# Sequence Variants of a Nanobody Against a *Bifidobacterium* Transcriptional Regulator

Target, a transcriptional regulator from *Bifidobacterium* (possibly one domain of it): MSNMKRWLHEEGISYSKLASTLHQTASNISNKVNGITQWQQQDLLQLNKIYGLSADFVIGLPNSKENLEVFTR

Starting nanobody, numbered sequentially along the chain: QVQLQESGGGSVQAGGSLRLSCVASGSTSSINKMDWYRQAPGKQRELVAGIFRSGATEYGDFVKGRFTISRDNAKNTVYLQMDSLKPEDTAVYYCAASLRPSVGGFPKYWGHGTQVTVSS

Modelled complex:
Amino acid sequence: MSNMKRWLHEEGISYSKLASTLHQTASNISNKVNGITQWQQQDLLQLNKIYGLSADFVIGLPNSKENLEVFTR
Amino acid sequence: QVQLQESGGGSVQAGGSLRLSCVASGSTSSINKMDWYRQAPGKQRELVAGIFRSGATEYGDFVKGRFTISRDNAKNTVYLQMDSLKPEDTAVYYCAASLRPSVGGFPKYWGHGTQVTVSS
Repeated sequence: MSNMKRWLHEEGISYSKLASTLHQTASNISNKVNGITQWQQQDLLQLNKIYGLSADFVIGLPNSKENLEVFTR
Repeated sequence: QVQLQESGGGSVQAGGSLRLSCVASGSTSSINKMDWYRQAPGKQRELVAGIFRSGATEYGDFVKGRFTISRDNAKNTVYLQMDSLKPEDTAVYYCAASLRPSVGGFPKYWGHGTQVTVSS
């Protein structure tokens, strides 16, 4: 399960709600969350601006959870 | 470090209103999200509402438009306006803060809680 899929589930944010926030379709969001299509640079910028998510976390780079926890300190 | 102090709890009759406040101090510029959680006796803590630094908000499903989270950045204060209160809203309400998003965890910083009691 991707970081984004797990995070959206835990926050209670539906694909439709995220799609509305990012001005995309729910189908486009589902494809990105499930790794069928790629997150674009504008997606990463908006996810950071709105929710504070790092690009590393969204694209699932190794140690992305540790990078997030270092920032909380 | 972040310290959180809740206020505004109390007793109210069903249908009434309360406004909770949470003042943050310490390293407040690092806060990404502030939340209200609640815990009734014998139940798990549950998210009531959250507000991100951007102003984006989220609400637990049970809220159904009855509560509103807001922030006054100048005062480092987050509010929970609670309207149309029901006896099932009776709980200890906690303010919480997160510096960064994470999966599988609760917010790192917590207040001591304030009691809300709603009677019939």

All structures and binding outcomes in this document are computed, not measured.

## V103G

The mutation V103G, in CDR3, is predicted to diminish binding. In the starting design, Val103 packs against target residues Arg6, Trp7 and Phe57. The model does not settle on a reliable pose for the variant, so no new contacts can be read for Gly103. The likely reason is size: glycine has no side chain with which to replace valine's apolar contact with Trp7 and Phe57. The working design remains the starting sequence.

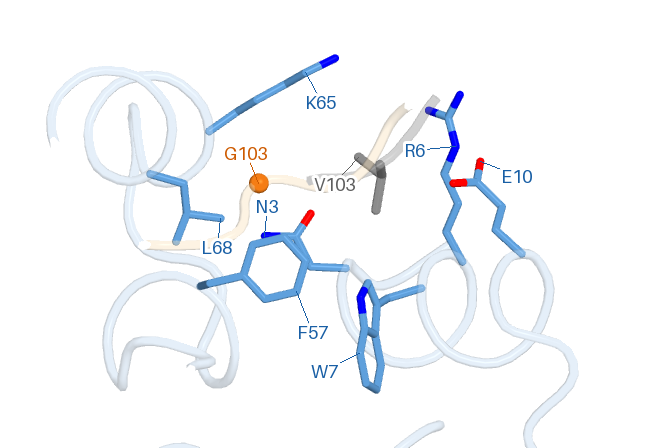
Close-up of V103G laid onto the earlier design's pose, with the old side chain in gray, the new one in orange and target residues, including Arg6, Trp7 and Phe57, in blue. Here and below, any dashes link polar atoms that lie close in one sampled model; the text goes by what most predictions agree on, which may be fewer bonds.

## F52I

F52I, in CDR2, is predicted to destabilize the complex strongly. Phe52 lies against two aromatic target residues, Trp7 and Tyr51. With isoleucine the predicted pose is too uncertain to show what takes its place. Isoleucine is still apolar, so the loss probably reflects the missing aromatic ring and its larger flat surface, which suit a site lined by Trp7 and Tyr51. Phe52 stays in the working design.

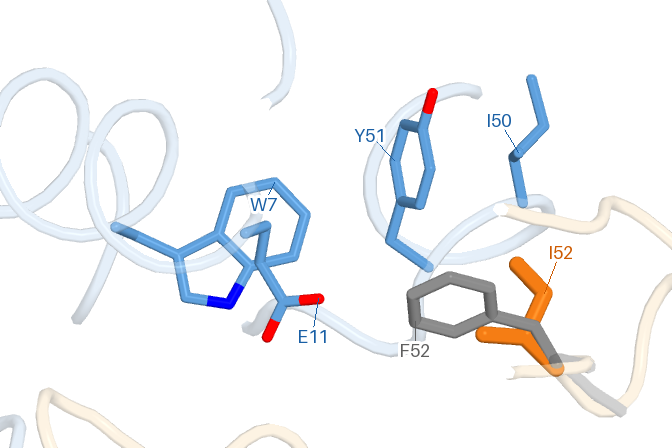
Close-up of F52I laid onto the earlier design's pose, with target residues Trp7, Glu11, Ile50 and Tyr51 drawn.

## T57L

With T57L, also in CDR2, the variant scores far below the working design in the computed comparison. Thr57 makes only slight contact with target residue Lys17, and the leucine variant yields no dependable pose. Leucine is bulkier and cannot hydrogen bond through its side chain, which may suit the surroundings of a charged lysine poorly. Even so, such a light contact does not account for so large a predicted drop. The mutation is not carried forward.

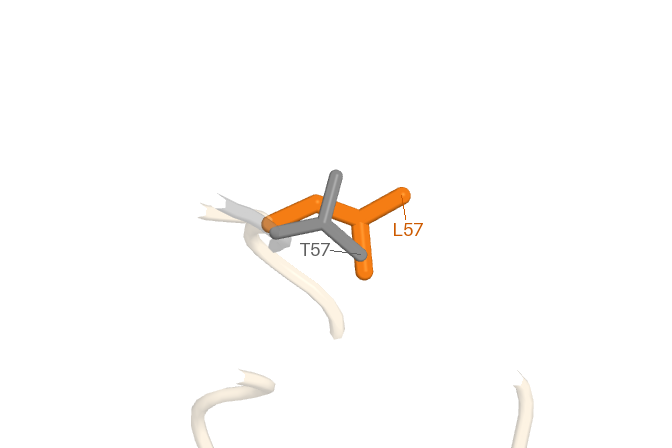
Close-up of T57L laid onto the earlier design's pose; no target residue is close enough to be drawn.

## P101W

The predicted effect of P101W, in CDR3, is strongly negative. Pro101 packs against target residues Trp7, Gly52 and Leu53, a largely apolar surface. Tryptophan might seem a natural partner for it, but the model gives no trustworthy placement for the new side chain. A plausible inference is that tryptophan is too large for the space that proline occupies. The working design keeps Pro101.

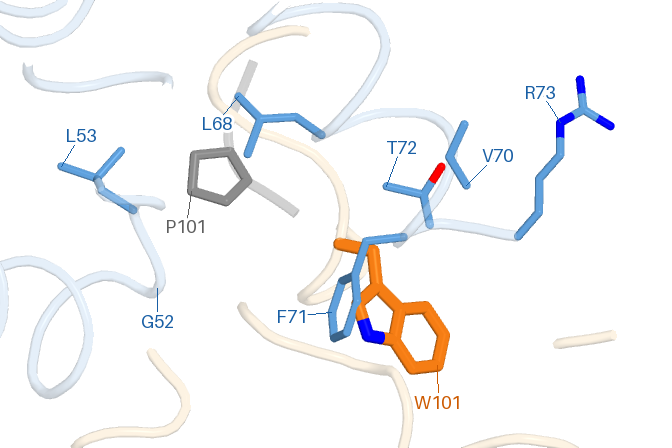
Close-up of P101W laid onto the earlier design's pose, with target residues including Gly52, Leu53, Leu68 and Phe71 drawn.

## S54Y and S102W

S54Y in CDR2 and S102W in CDR3 are made together, and the pair is predicted to be very harmful. The side chain of Ser54 hydrogen bonds to the backbone of target residue Ile50 and also packs against that residue. Ser102 lightly touches Trp7 and Glu10 of the target. Neither new side chain can be placed with confidence. Both mutations swap a small polar residue for a large aromatic one, so crowding is a reasonable suspicion, but this variant cannot show which is responsible. Both serines are retained.

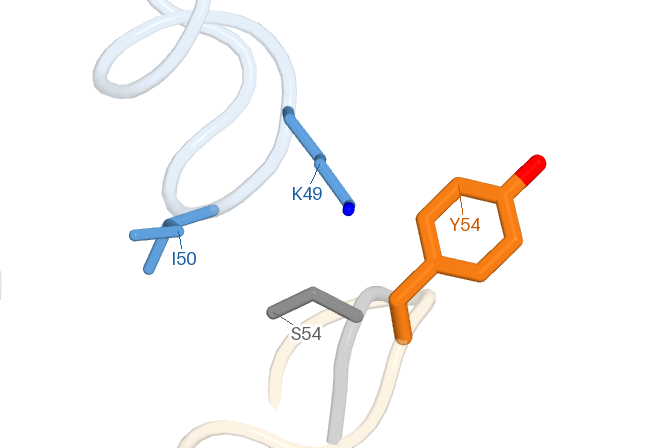
Close-up of S54Y laid onto the earlier design's pose, with target residues Lys49 and Ile50 drawn.

## R100I

R100I, in CDR3, is predicted to diminish binding. Arg100 packs against target residue Leu68, and the prediction for the variant is too unsure to say what Ile100 touches instead. Isoleucine is shorter and uncharged, yet it is also apolar, as Leu68 is, so the known contact does not make the reason clear. Arg100 remains in the working design.

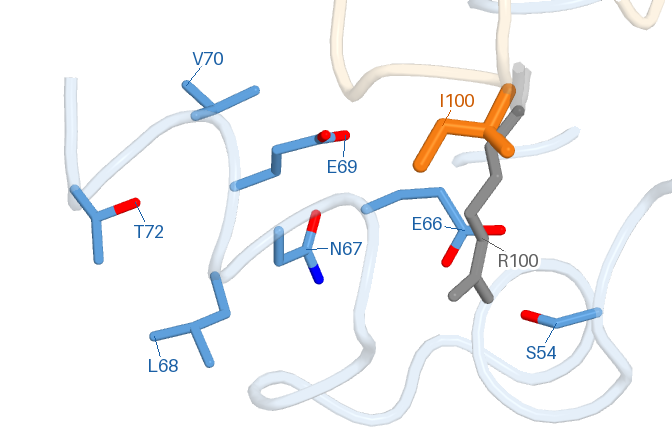
Close-up of R100I, with target residues including Asn67, Leu68, Glu69 and Val70 drawn.

## E58Y and R100L

This variant joins E58Y in CDR2 to R100L in CDR3, and it scores below the working design in the predictions. Glu58 packs against target residue Glu11, although the two carry like charges; Arg100 packs against Leu68. Replacing Glu58 with tyrosine removes the charge clash, but any benefit is not enough to make the pair favorable. No confident arrangement emerges for either new residue, and the effects of the two mutations cannot be separated. The working design does not change.

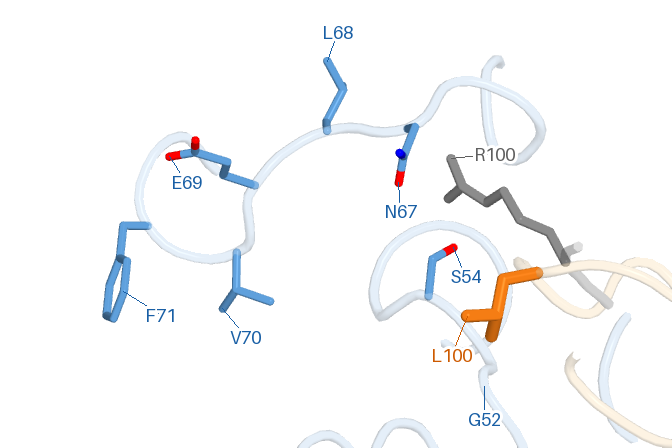
Close-up of R100L, with target residues including Asn67, Leu68, Glu69 and Val70 drawn.

## S102T

S102T, in CDR3, is predicted to boost binding. Ser102 makes light contact with target residues Trp7 and Glu10. Thr102 keeps both and adds equally light contacts with Glu69 and Val70. Threonine retains serine's hydroxyl and adds a methyl group, so the gain may come from slightly wider coverage without a loss of polarity. S102T is carried forward into the working design.

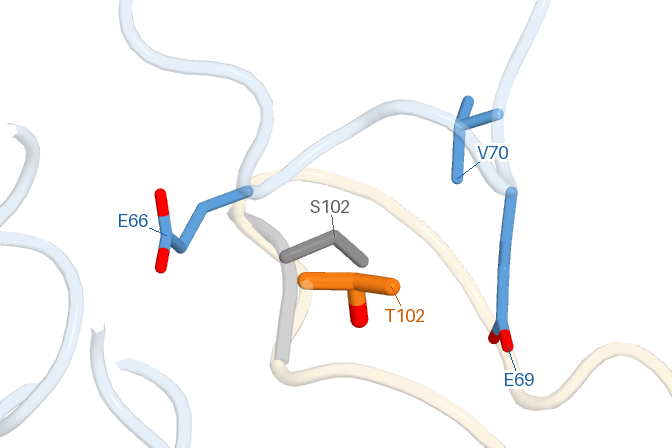
Close-up of S102T, with target residues Glu66, Glu69 and Val70 drawn.

## A56H and R100I

A56H in CDR2 is combined with R100I in CDR3, and together they are predicted to stabilize the complex. Ala56 only grazes target residues Ile50 and Tyr51, whereas His56 packs against both. Position 100 exchanges light contacts with Leu68 and Glu69 for a light contact with Gly52.

The pose also shifts. Glu58 moves from Glu11 to pack against Ile13, Pro101 packs against Trp7, and Asp35 of the binder now sits near Glu11, a pairing of like charges. The backbone hydrogen bond from Thr57 to Lys17 is lost. Histidine's larger, aromatic side chain may help against Tyr51, but the shift and the paired mutations prevent a firm assignment. R100I alone is unfavorable in the earlier background, which lacks S102T as well as A56H. Both mutations enter the working design.

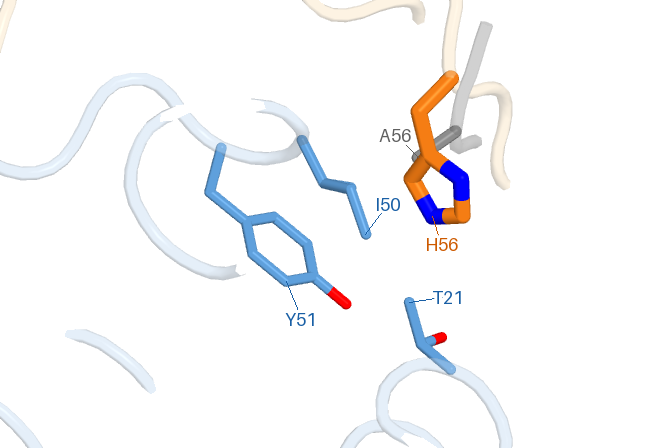
Close-up of A56H, with target residues Thr21, Ile50 and Tyr51 drawn.

## E58W

E58W, in CDR2, is predicted to be harmful. In the shifted pose, Glu58 packs against target residues Ile13 and Lys17; Trp58 packs against Lys17 alone. Tryptophan brings more surface but no negative charge to set against the lysine, which may be why the exchange does not pay. Glu58 is kept.

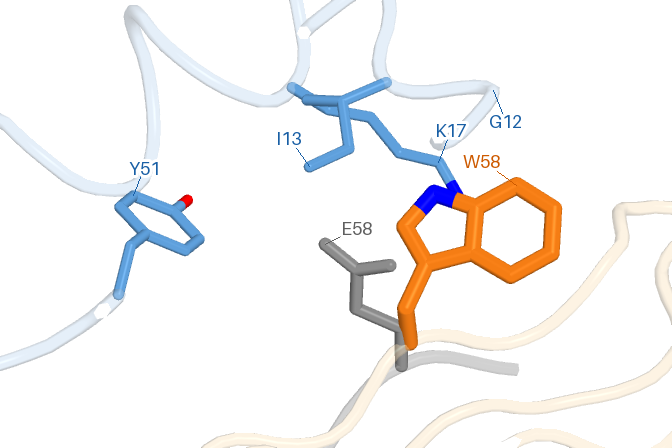
Close-up of E58W, with target residues Gly12, Ile13, Lys17 and Tyr51 drawn.

## H56D

Changing the recently introduced histidine by H56D, in CDR2, is predicted to diminish binding greatly. His56 packs against target residues Ile50 and Tyr51, while the aspartate variant has no pose clear enough to interpret. Aspartate is smaller, negatively charged and not aromatic, so it is probably a poor substitute beside an apolar isoleucine and an aromatic tyrosine. The working design retains His56.

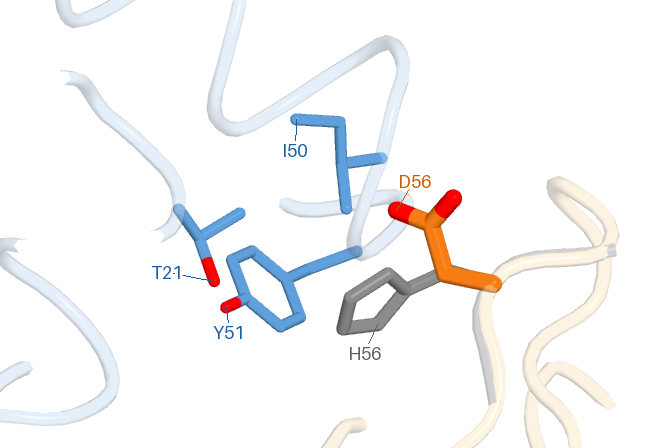
Close-up of H56D laid onto the earlier design's pose, with target residues Thr21, Ile50 and Tyr51 drawn.

## G104S

G104S, in CDR3, is predicted to be harmless, with binding about the same as before. Neither Gly104 in the working design nor Ser104 in the variant holds a steady contact with the target. A small polar addition at a position that makes no lasting contact would be expected to matter little. With no advantage to carry forward, glycine stays.

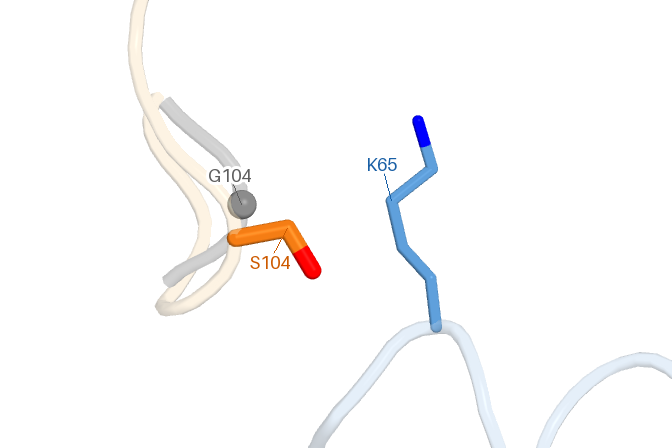
Close-up of G104S, with target residue Lys65 drawn.

## S98Y

S98Y, in CDR3, scores far below the working design in the predictions. Ser98 lightly touches target residue Glu11, and Tyr98 packs against it more fully. That gain coincides with the loss of the salt bridge between the binder's Lys108 and the same glutamate. The bulky tyrosine may crowd out the lysine, trading a favorable pairing of opposite charges for a less useful contact. Ser98 remains.

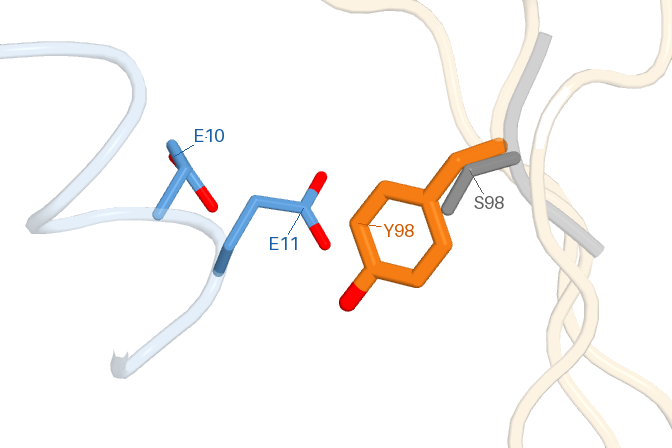
Close-up of S98Y, with target residues Glu10 and Glu11 drawn.

## S54T

For S54T, in CDR2, the predicted effect is neutral. The side chain of Ser54 hydrogen bonds to the backbone of target residue Ile50 and packs against it. Thr54 preserves both interactions and also packs against Lys49. The shared hydroxyl probably explains why the exchange is tolerated, while the added contact brings no clear predicted benefit. The working design keeps serine.

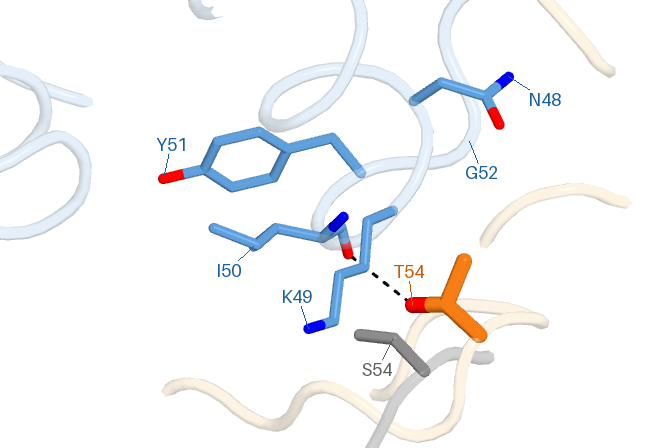
Close-up of S54T, with target residues including Lys49, Ile50 and Tyr51 drawn.

## N32Q and K33G

N32Q and K33G, neighbors in CDR1, are introduced together and are predicted to destabilize the complex severely. The side chain of Asn32 hydrogen bonds to the backbone of target residue Tyr51, and Lys33 forms a salt bridge with Glu11. The model offers no reliable view of the altered loop. K33G removes the positive charge that faces Glu11, a likely contributor, but N32Q may matter too, and nothing here separates them. Neither mutation is adopted.

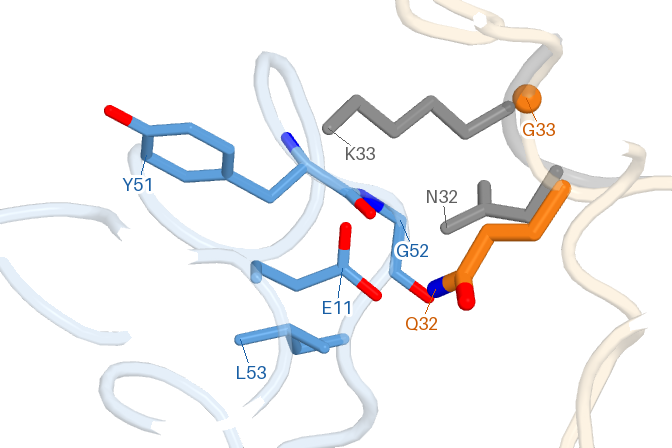
Close-up of N32Q and K33G laid onto the earlier design's pose, with target residues Glu11, Tyr51, Gly52 and Leu53 drawn.

## D35S

D35S, in CDR1, is predicted to be helpful. Asp35 sits near target residue Glu11, where both side chains are negative. Ser35 has no steady contact with the target, so the benefit plausibly comes from removing that repulsion. Nearby, the side chains of Lys33 and Lys108 gain hydrogen bonds to the backbones of Glu11 and Glu10, respectively, and Ser98 gains one to Glu11. The mutation joins the working design.

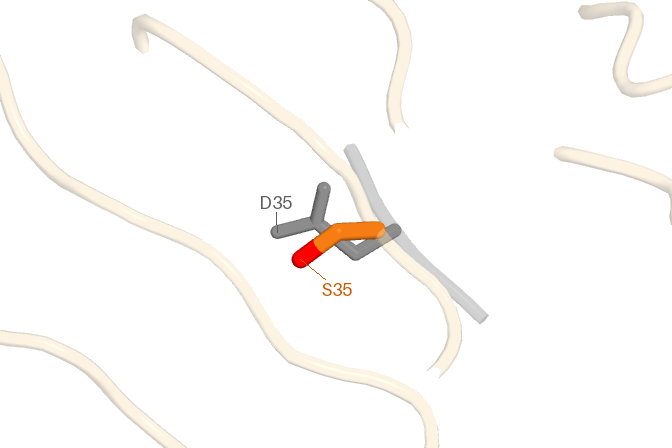
Close-up of D35S; no target residue is close enough to be drawn.

## Overall Best Design

The best design carries D35S, A56H, R100I and S102T, and is predicted to bind far better than the starting nanobody. Confidence in its modelled interface is moderate.

Best design: QVQLQESGGGSVQAGGSLRLSCVASGSTSSINKMSWYRQAPGKQRELVAGIFRSGHTEYGDFVKGRFTISRDNAKNTVYLQMDSLKPEDTAVYYCAASLIPTVGGFPKYWGHGTQVTVSS

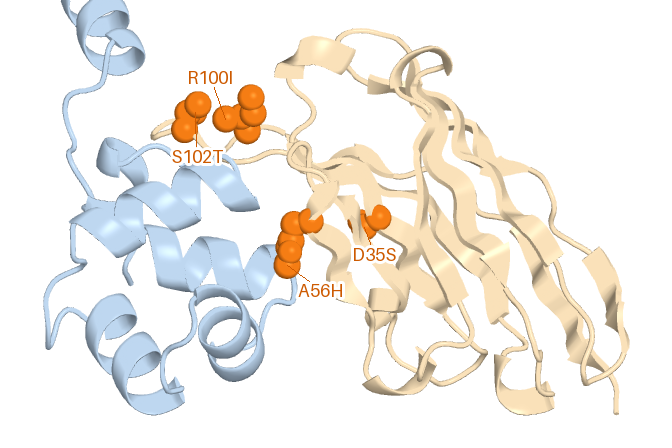
The whole final complex, with the target in pale blue, the binder in pale orange and the side chains that differ from the start shown as orange spheres.

## What This Target Wants from a Binder

The predictions favor positive charge facing the target's acidic pair, Glu10 and Glu11. Lys33 and Lys108 supply it in the best design, although Lys33 was tested only alongside Asn32, and Lys108 was never changed. Around these lysines, small neutral residues look best: serine is preferred to aspartate at position 35 and to tyrosine at position 98.

Against Trp7 and Tyr51, the predictions favor an aromatic side chain at position 52, where isoleucine fares much worse. Position 56 also lies against Tyr51, together with Ile50. Histidine is strongly preferred to aspartate there, but its advantage over alanine was seen only together with R100I. Position 54 needs a small hydroxyl residue to reach the backbone of Ile50, and serine and threonine serve about equally.

Bulk is not a general remedy. Proline is favored over tryptophan at position 101, beside Trp7, Leu53 and Phe57. Glutamate is favored over tryptophan at position 58, and the tyrosine tried there failed only in company with R100L. At position 102, threonine improves on serine, while tryptophan was tested only with S54Y.

Some positions remain open. Leucine is disfavored at position 57 for reasons the contacts do not reveal, and isoleucine at position 100 appears to depend on its background. Glycine is disfavored at position 103, at least in the original pose. In the best design, Phe106 covers Arg6, Trp7, Glu10 and Phe57, but it was never varied, so its importance is inferred from contacts alone.